# A nanobody against a WYL domain-containing protein: design review

The target is the WYL domain-containing protein from *Aggregatibacter actinomycetemcomitans*; the sequence used may be one domain of it.

Target sequence: MVLNDIVCKVYSGFCGLNYTKLLCRLFFILERSTRPSQSDSISHGNQLDEVIIKVDAKVAHYFTRRALLPNQEIIRHIENGELLIACKNIHEMEIIPLVQYWIPYLMVISPREMQKKITHKLQQYLISNN

Starting nanobody, numbered sequentially along the chain: QVQLQESGGGSVQAGGSLRLSCVASGSISSITIMDWYRQAPGKQRELVAGIVGEYFKFYGDFVKGRFTISRDNAKNTVYLQMDSLKPEDTAVYYCAADKGYYREGNIAYWGHGTQVTVSS

Modelled complex:
């Protein structure tokens, strides 16, 4: 699994700072230490054949300039300068943190289960903030 | 192993409407995206509209709200409602289907095409 490298590359491309690799490493350590190992430790998230993501026009140029998502392929150029991107043969945890980082500019279109998971997290966050 | 059959093409005056249909058969359970493309003489094939799964609809830039894609899952049929037609919409319209991760040039299944002619 190359999730650590993918997250570090995204942060480095965004921040452009040398110590972003340390932040990526801390992110992986915190994510592992905060995940319960009991009931949902077996594939926290699923291995997926494909994830389809809509990219807002405001950030589309970042994704056409270089691959920012794992196994990224731009499959459609749609109206208003938006993109559809497919990511093939990936684990859920490779893609969900990246989509969440780019909210509201990346929207998961397929699978619907992943879209609903992210939506649920956002709803819970909003409830917590009132 | 997926077959696509378009219908509904024909001739219409500018400002008119047409409704295209595409019936899918065969091993269709693996299909994630269904699209409409068009190709006018001397031009490259271009995206008109598409639908991911059951509900996410997208369009090419030139459509500007004039066309609407829809899907009837009970009939395995995708429709393209074309309103406010212009002479520049004259083209052969193709139905296409794939698993959703093929680039536009590598779409796995294509229909035969149906001619749409819009006269001034």
């Amino acid at each position: 699994m190359v999730l650590n490298d993918i997250v570090c590359k995204v942060y480095s491309g965004f921040c452009g700072l040398n110590y972003t690799k340390l932040l990526c490493r801390l992110f992986f350590i915190l994510e592992r230490s905060t995940r319960p190992s009991q009931s949902d430790s077996i594939s926290h998230g699923n291995q997926l054949d494909e994830v389809i993501i809509k990219v807002d026009a405001k950030v589309a140029h970042y994704f056409t300039r270089r691959a920012l998502l794992p196994n990224q392929e731009i499959i459609r150029h749609i109206e208003n300068g938006e993109l559809l991107i497919a990511c093939k043969n990936i684990h859920e945890m490779e893609i969900i943190p990246l989509v969440q980082y780019w909210i509201p500019y990346l929207m998961v279109i397929s699978p619907r289960e992943m879209q609903k998971k992210i939506t649920h997290k956002l709803q819970q966050y909003l409830i917590s903030n009132n | 192993q997926v077959q696509l059959q378009e219908s509904g093409g024909g001739s219409v005056q500018a400002g008119g409407s047409l409704r295209l249909s595409c019936v899918a058969s065969g091993s269709i359970s693996s299909i994630t995206i269904m699209d409409w493309y068009r190709q006018a003489p001397g031009k490259q094939r271009e995206l008109v509209a598409g639908i991911v799964g059951e509900y996410f609809k997208f369009y090419g830039d030139f459509v500007k709200g004039r066309f609407t894609i829809s899907r009837d899952n009970a009939k395995n049929t995708v429709y393209l409602q074309m309103d406010s037609l212009k002479p520049e919409d004259t083209a052969v319209y193709y139905c296409a289907a794939d698993k959703g991760y093929y680039r536009e040039g590598n779409i796995a299944y294509w229909g035969h095409g149906t001619q749409v002619t819009v006269s001034s």

Every structure and every binding outcome described here was computed by a model; none of it was measured in a laboratory.

## CDR1 and CDR3 at the central strands

The first mutant carried a single substitution, M34→V, in CDR1. It was predicted to impair binding severely, and the reference stayed as it was. In the reference, the binder's M34 had no lasting contact with the target, and the mutant's placement on the target was too uncertain to read contacts from. The interface therefore doesn't explain the loss. What can be said is that a residue may matter to the prediction without touching the target.

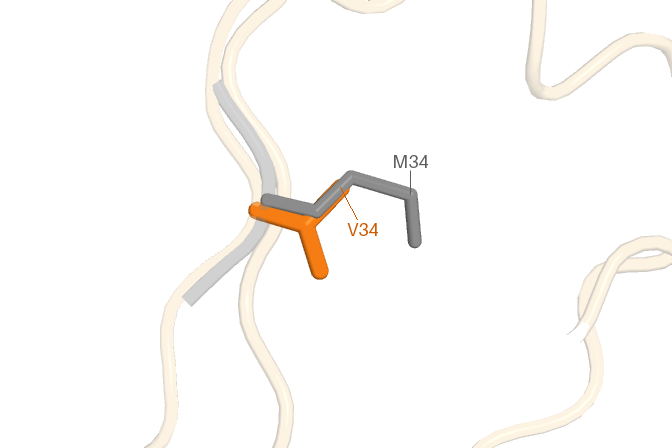
Close-up of M34→V, with the old side chain in gray and the new one in orange; no target residue (blue elsewhere) is close enough to be drawn. In every panel, a dashed line is a polar contact in that particular model; a bond that most other predictions lack is treated as absent in the text.

The next mutant changed a neighbor in CDR1, I33→E. It scored far below the reference, which was kept. The binder's I33 had rested against the target's I52, one greasy side chain against another. With glutamate there, the model no longer gave a trustworthy arrangement of the complex. A likely reason is that a charged side chain gains nothing from an apolar partner such as I52 and pays a price for losing water.

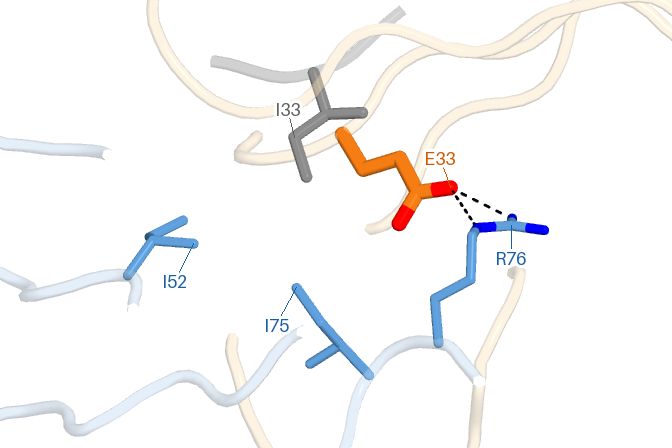
Close-up of I33→E, with the target's I52, I75 and R76.

In CDR3, the substitution was R103→Y. The mutant was a much poorer predicted binder, and the reference again stood. The binder's R103 had only light contact with the target's E73, I74, I75 and R76, and the tyrosine version had no dependable pose to compare. Tyrosine removes a positive charge from the neighborhood of E73, which may be part of the answer, though such slight contacts can't account for so large a drop with any certainty.

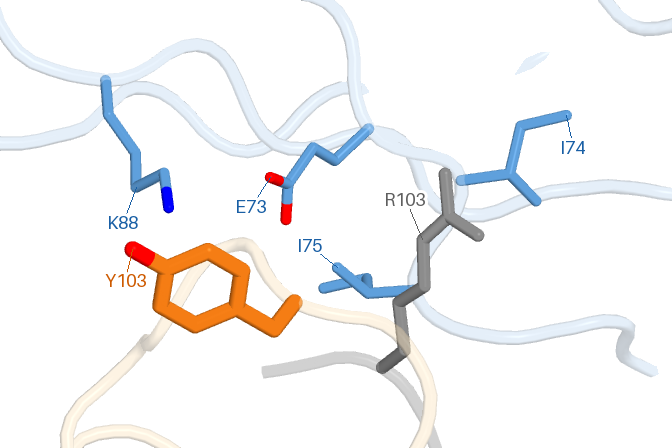
Close-up of R103→Y, laid onto the earlier design's pose, with the target's E73, I74, I75 and K88.

## CDR2 across the strands and toward R112

The mutant F56→W exchanged one aromatic residue in CDR2 for a larger one. It was predicted to destabilize the complex strongly, so the phenylalanine was retained. In the reference, the binder's F56 lay against the target's K54, L84 and I109, a mostly apolar patch. No reliable pose was obtained with tryptophan. Since both side chains are aromatic and largely apolar, the extra bulk is the more plausible problem.

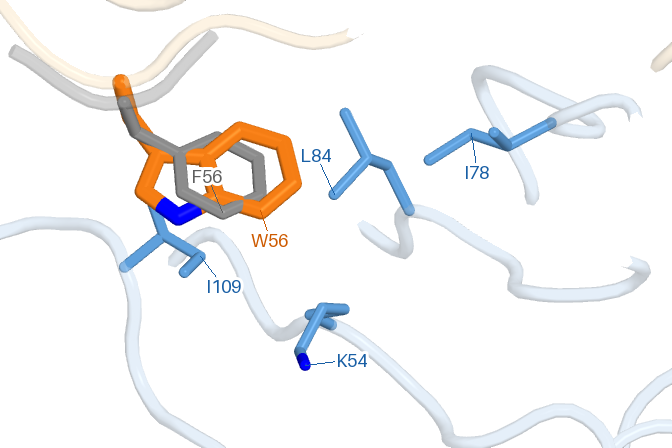
Close-up of F56→W, with the target's K54, I78, L84 and I109.

Two substitutions came together in the following mutant, I33→M/F58→Y, one in CDR1 and one in CDR2. The pair was predicted to improve binding and became the new reference. The binder's M33 kept the contact with the target's I52 and added I75 and R76, perhaps because methionine is longer and more flexible than isoleucine. Y58 held the same neighbors as F58 had: R76, I78 and L84. The visible gain is at position 33, but the two changes were never separated, so neither can be given the credit.

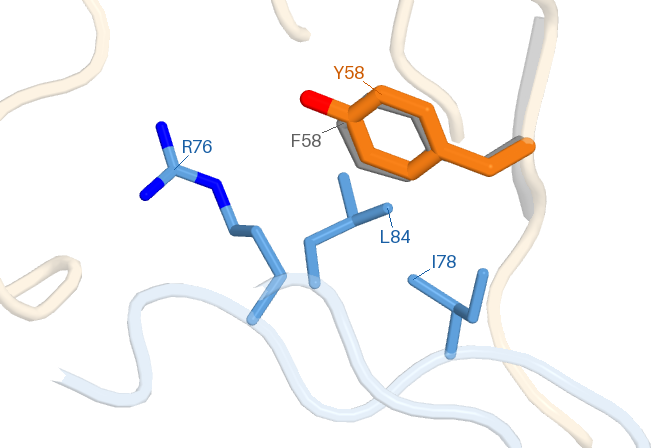
Close-up of F58→Y, with the target's R76, I78 and L84.

The next mutant, Y55→G/I107→S, trimmed one side chain in CDR2 and another in CDR3. It scored above the reference and replaced it. On paper this looks costly. The side chain of Y55 had hydrogen-bonded to the backbone of the target's I109 and lain against R112, while I107 had rested on R76. Neither new residue made a lasting contact. Three other contacts also went: M33 with R76, Y37's hydrogen bond to R76, and V52 with I109.

In return, the binder's E54 settled against the target's R112, and Y101 gained both a contact with E73 and a hydrogen bond from its backbone to E50. The opposite charges of E54 and R112 make that new pairing reasonable, but the contacts as a whole don't explain the improvement, and the two substitutions can't be told apart.

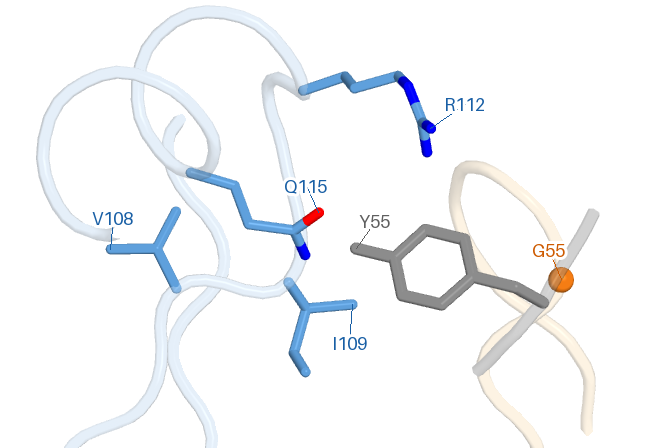
Close-up of Y55→G, with the target's V108, I109, R112 and Q115.

## The tip of CDR3

At the tip of CDR3, the mutant Y102→K was tested alone. It was expected to enhance affinity and was carried forward as the reference. The binder's Y102 had met the target's R76 in three ways: a hydrogen bond from its backbone, another from its side chain, and direct packing. K102 kept only the backbone hydrogen bond. Elsewhere, M33 recovered its contact with R76. Lysine and arginine carry the same charge, so side-chain attraction to R76 can't be the reason, and the contacts leave the gain largely unexplained.

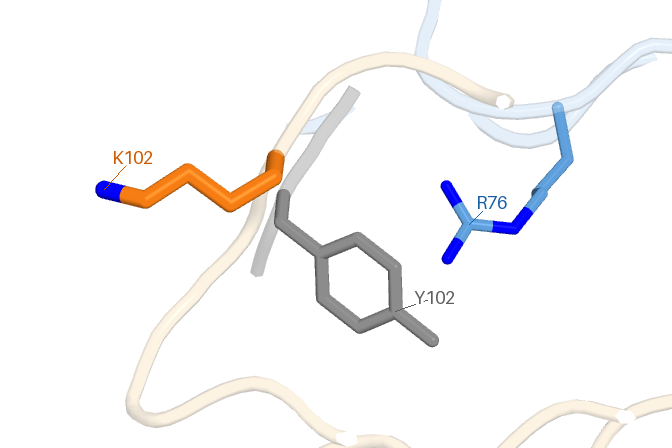
Close-up of Y102→K, with the target's R76.

One position earlier in the loop, the substitution was Y101→A. This mutant was predicted to stabilize the complex relative to the reference, and it took over that role. The binder's Y101 had spread over the target's E50, E73, I75, A86 and K88, with its backbone hydrogen-bonded to E50. A101 touched only I75 with its side chain, but its backbone now hydrogen-bonded to both E50 and K88. The smaller residue may let the loop sit in a better position for those bonds. One feature counts against the new arrangement: the binder's K102 came close to the target's K88, and the two have like charges.

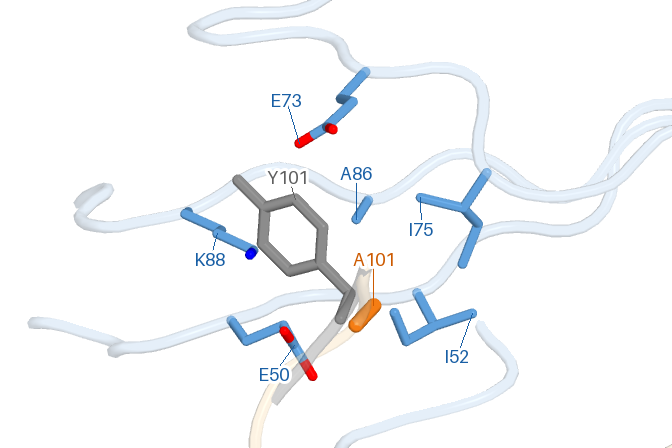
Close-up of Y101→A, with the target's E50, I52, E73, I75, A86 and K88.

## The edges of CDR2 and CDR1

Back in CDR2, the mutant G53→L put a large apolar side chain where there had been none. Predicted binding was about the same, and the reference was kept. Neither G53 nor L53 had a lasting contact with the target. Around it, the binder's V52 came to rest on I109 and E54 met S110, including through a hydrogen bond, while M33 let go of R76. These gains and the loss may roughly cancel.

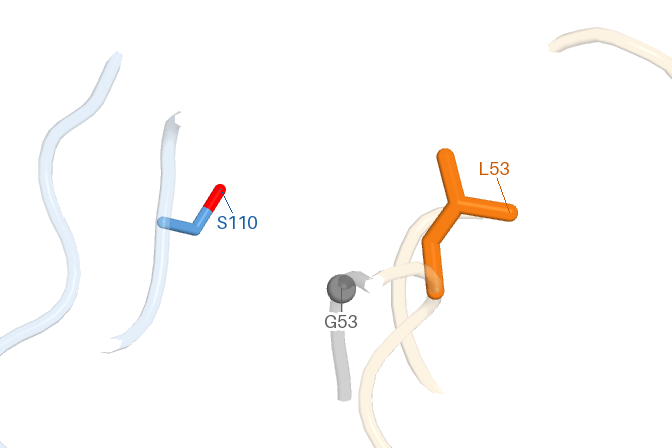
Close-up of G53→L, with the target's S110.

The mutant F56→I/D98→Y altered CDR2 and CDR3 together. It was predicted to impair binding severely and was not adopted. In the reference, the binder's F56 lay against the target's K54 and I109, and D98 formed a salt bridge with R76. The mutant gave no dependable pose. Tyrosine can't replace the negative charge that D98 offered to R76, and isoleucine lacks the aromatic ring of F56. Either change could have contributed, and this result doesn't say which mattered more.

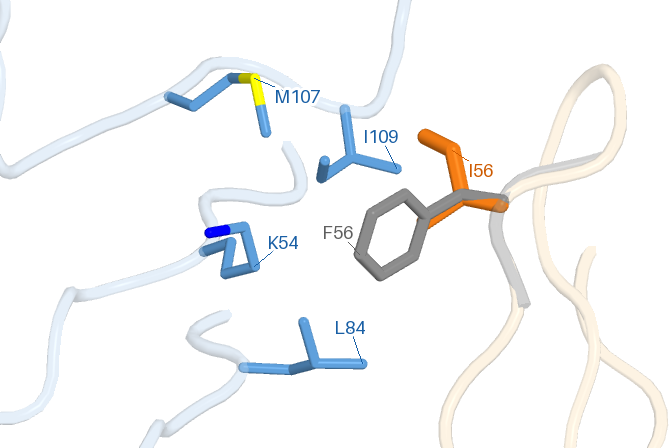
Close-up of F56→I, laid onto the earlier design's pose, with the target's K54, L84, M107 and I109.

In CDR1, I28→L exchanged two apolar residues of equal size. The mutant was predicted to bind about as well as the reference, which remained in place. Position 28 had no lasting target contact with either residue, so a near-neutral result is unsurprising.

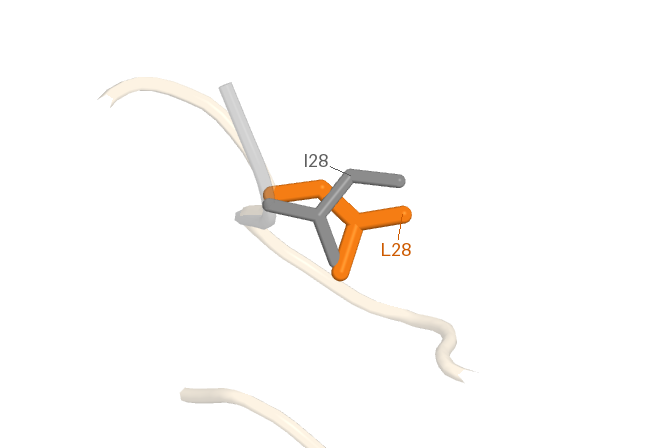
Close-up of I28→L, where no target residue is close enough to be drawn.

The mutant T32→K/N106→E added a charge in CDR1 and another in CDR3. It scored level with the reference, so neither change was carried forward. The binder's T32 had only grazed the target's E50, whereas K32 formed a salt bridge with it, as opposite charges allow. E54 also gained a salt bridge with R112, but the one between D98 and R76 disappeared. Position 106 touched nothing before or after. The new charge pairs may simply have offset the lost one.

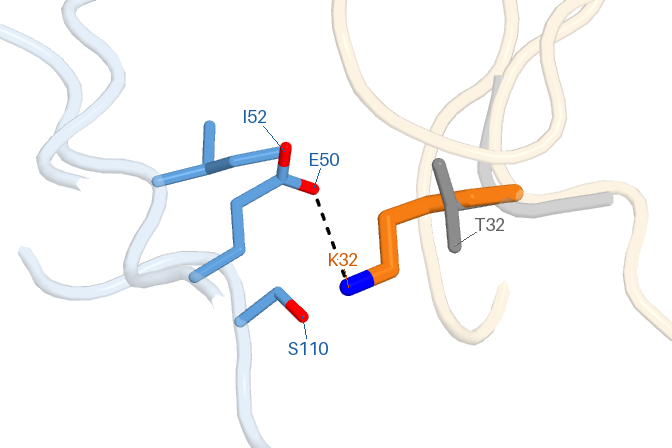
Close-up of T32→K, with the target's E50, I52 and S110.

The next mutant made a small enlargement in CDR2, V52→I. Its predicted affinity was essentially unchanged, and the reference stood. The binder's V52 had only light contact with the target's I52 and I109; the binder's new isoleucine sat firmly against I109. E54 gained a salt bridge with R112, and M33 lost its contact with R76. The added apolar surface seems to have been balanced by changes elsewhere.

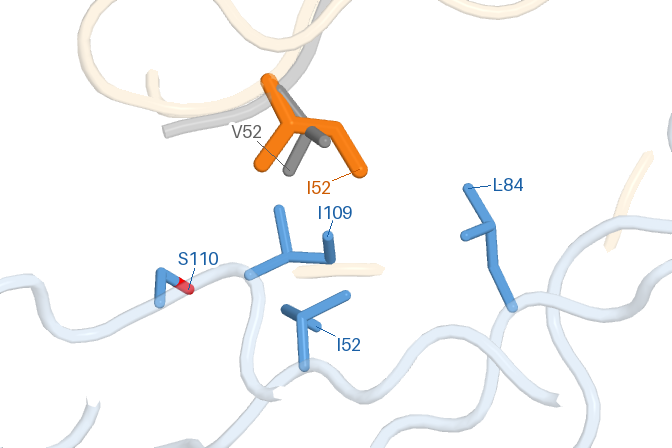
Close-up of V52→I in the binder, with the target's I52, L84, I109 and S110.

The mutant K57→P, also in CDR2, swapped a flexible charged residue for a rigid one. It was predicted to bind no better and no worse than the reference, which was retained. Position 57 made no lasting contact in either version. The differences lay elsewhere: E54 formed a salt bridge with the target's R112, and D98 lost its own with R76. One charge pair was exchanged for another, which fits a level result.

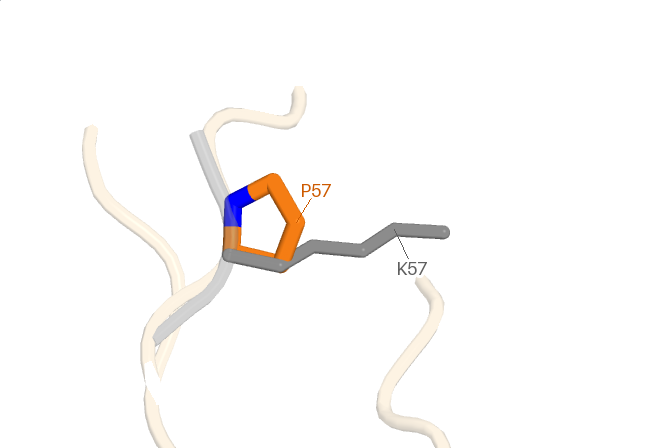
Close-up of K57→P, where no target residue is close enough to be drawn.

The mutant V52→I/E54→D paired the earlier change at position 52 with a shorter acid at position 54. Again, little difference from the reference was predicted, and neither substitution was kept. This time the binder's isoleucine rested on the target's I52. D54 stayed against R112 and formed a salt bridge with it, while M33 lost R76. Aspartate keeps the negative charge, so it can still pair with R112.

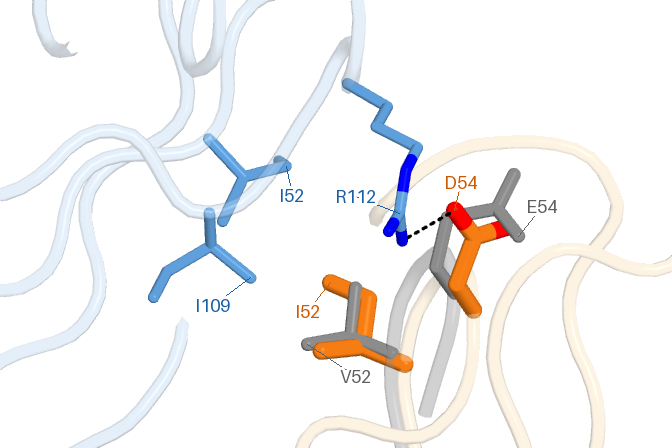
Close-up of V52→I/E54→D in the binder, with the target's I52, I109 and R112.

## M33 and E104 beside R76

The mutant M33→I/E104→R changed CDR1 and CDR3 around the same target arginine. It was a far poorer predicted binder, and the reference was kept. The binder's M33 had rested on the target's I75 and R76; I33 only skimmed them. E104 had been better anchored, with a backbone-to-backbone hydrogen bond to I75, packing against R76, and a side-chain hydrogen bond to the backbone of H77. R104 kept no more than a faint contact with I74 and I75. Placing a positive charge beside R76 is the likeliest problem, but the two substitutions were made together, so their shares are unknown.

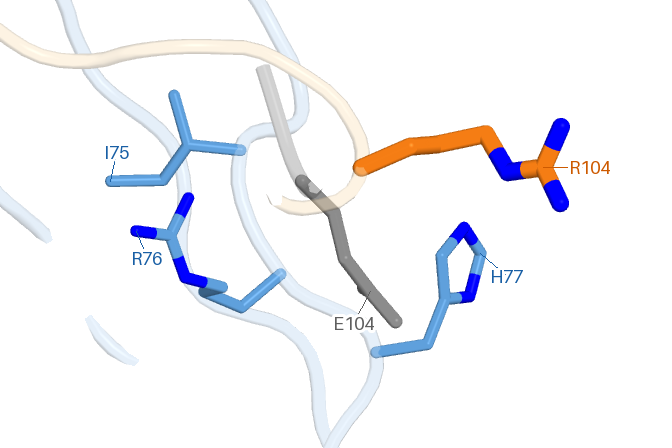
Close-up of E104→R, with the target's I75, R76 and H77.

## The final design

The best design was the reference set by Y101→A. It carries I33→M, Y55→G, F58→Y, Y101→A, Y102→K and I107→S, and is predicted to bind far better than the starting nanobody, with a confidently modelled interface.

Final nanobody sequence: QVQLQESGGGSVQAGGSLRLSCVASGSISSITMMDWYRQAPGKQRELVAGIVGEGFKYYGDFVKGRFTISRDNAKNTVYLQMDSLKPEDTAVYYCAADKGAKREGNSAYWGHGTQVTVSS

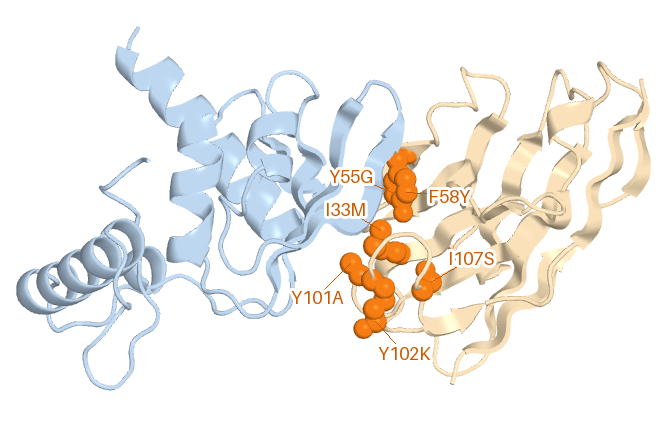
The whole final complex, with the target in pale blue, the binder in pale orange, and the side chains that differ from the start as orange spheres.

## What this target wants from a binder

The predictions favor a binder built around the target's R76. In the final model, the binder's D35 and D98 form salt bridges with it, and M33, L47, Y58 and E104 pack against it. Acids suit this spot, although D98's salt bridge vanished in two mutants that scored level, so that single contact may not be decisive.

At position 33, an apolar side chain is favored and glutamate is not. Methionine appeared in the improved pair, but its advantage over isoleucine was never isolated. Position 56 is best left as phenylalanine: tryptophan alone was predicted to be much worse, and isoleucine failed alongside D98→Y.

In CDR3, the predictions favor arginine at 103, which forms a salt bridge with the target's E73 in the final model, and small alanine at 101, where backbone hydrogen bonds to E50 and K88 do the work. Lysine at 102 beat tyrosine for reasons the contacts don't show. Glutamate at 104 looks worth keeping, with the doubt that its only replacement came with M33→I.

An acid at 54 suits the target's R112, and either glutamate or aspartate appears acceptable. Changes at 28, 53 and 57 made little predicted difference, as did isoleucine at 52, so these positions offer room rather than leverage.

The things to avoid are a charged acid against I52, extra bulk at 56, and, more tentatively, a positive charge at 104 beside R76. M34 also deserves caution, since even valine there was predicted to be costly without any target contact to explain it. More contacts did not reliably mean better predicted binding: two of the three improvements after I33→M/F58→Y removed large side chains outright, and the third replaced a tyrosine that had more contacts than its successor.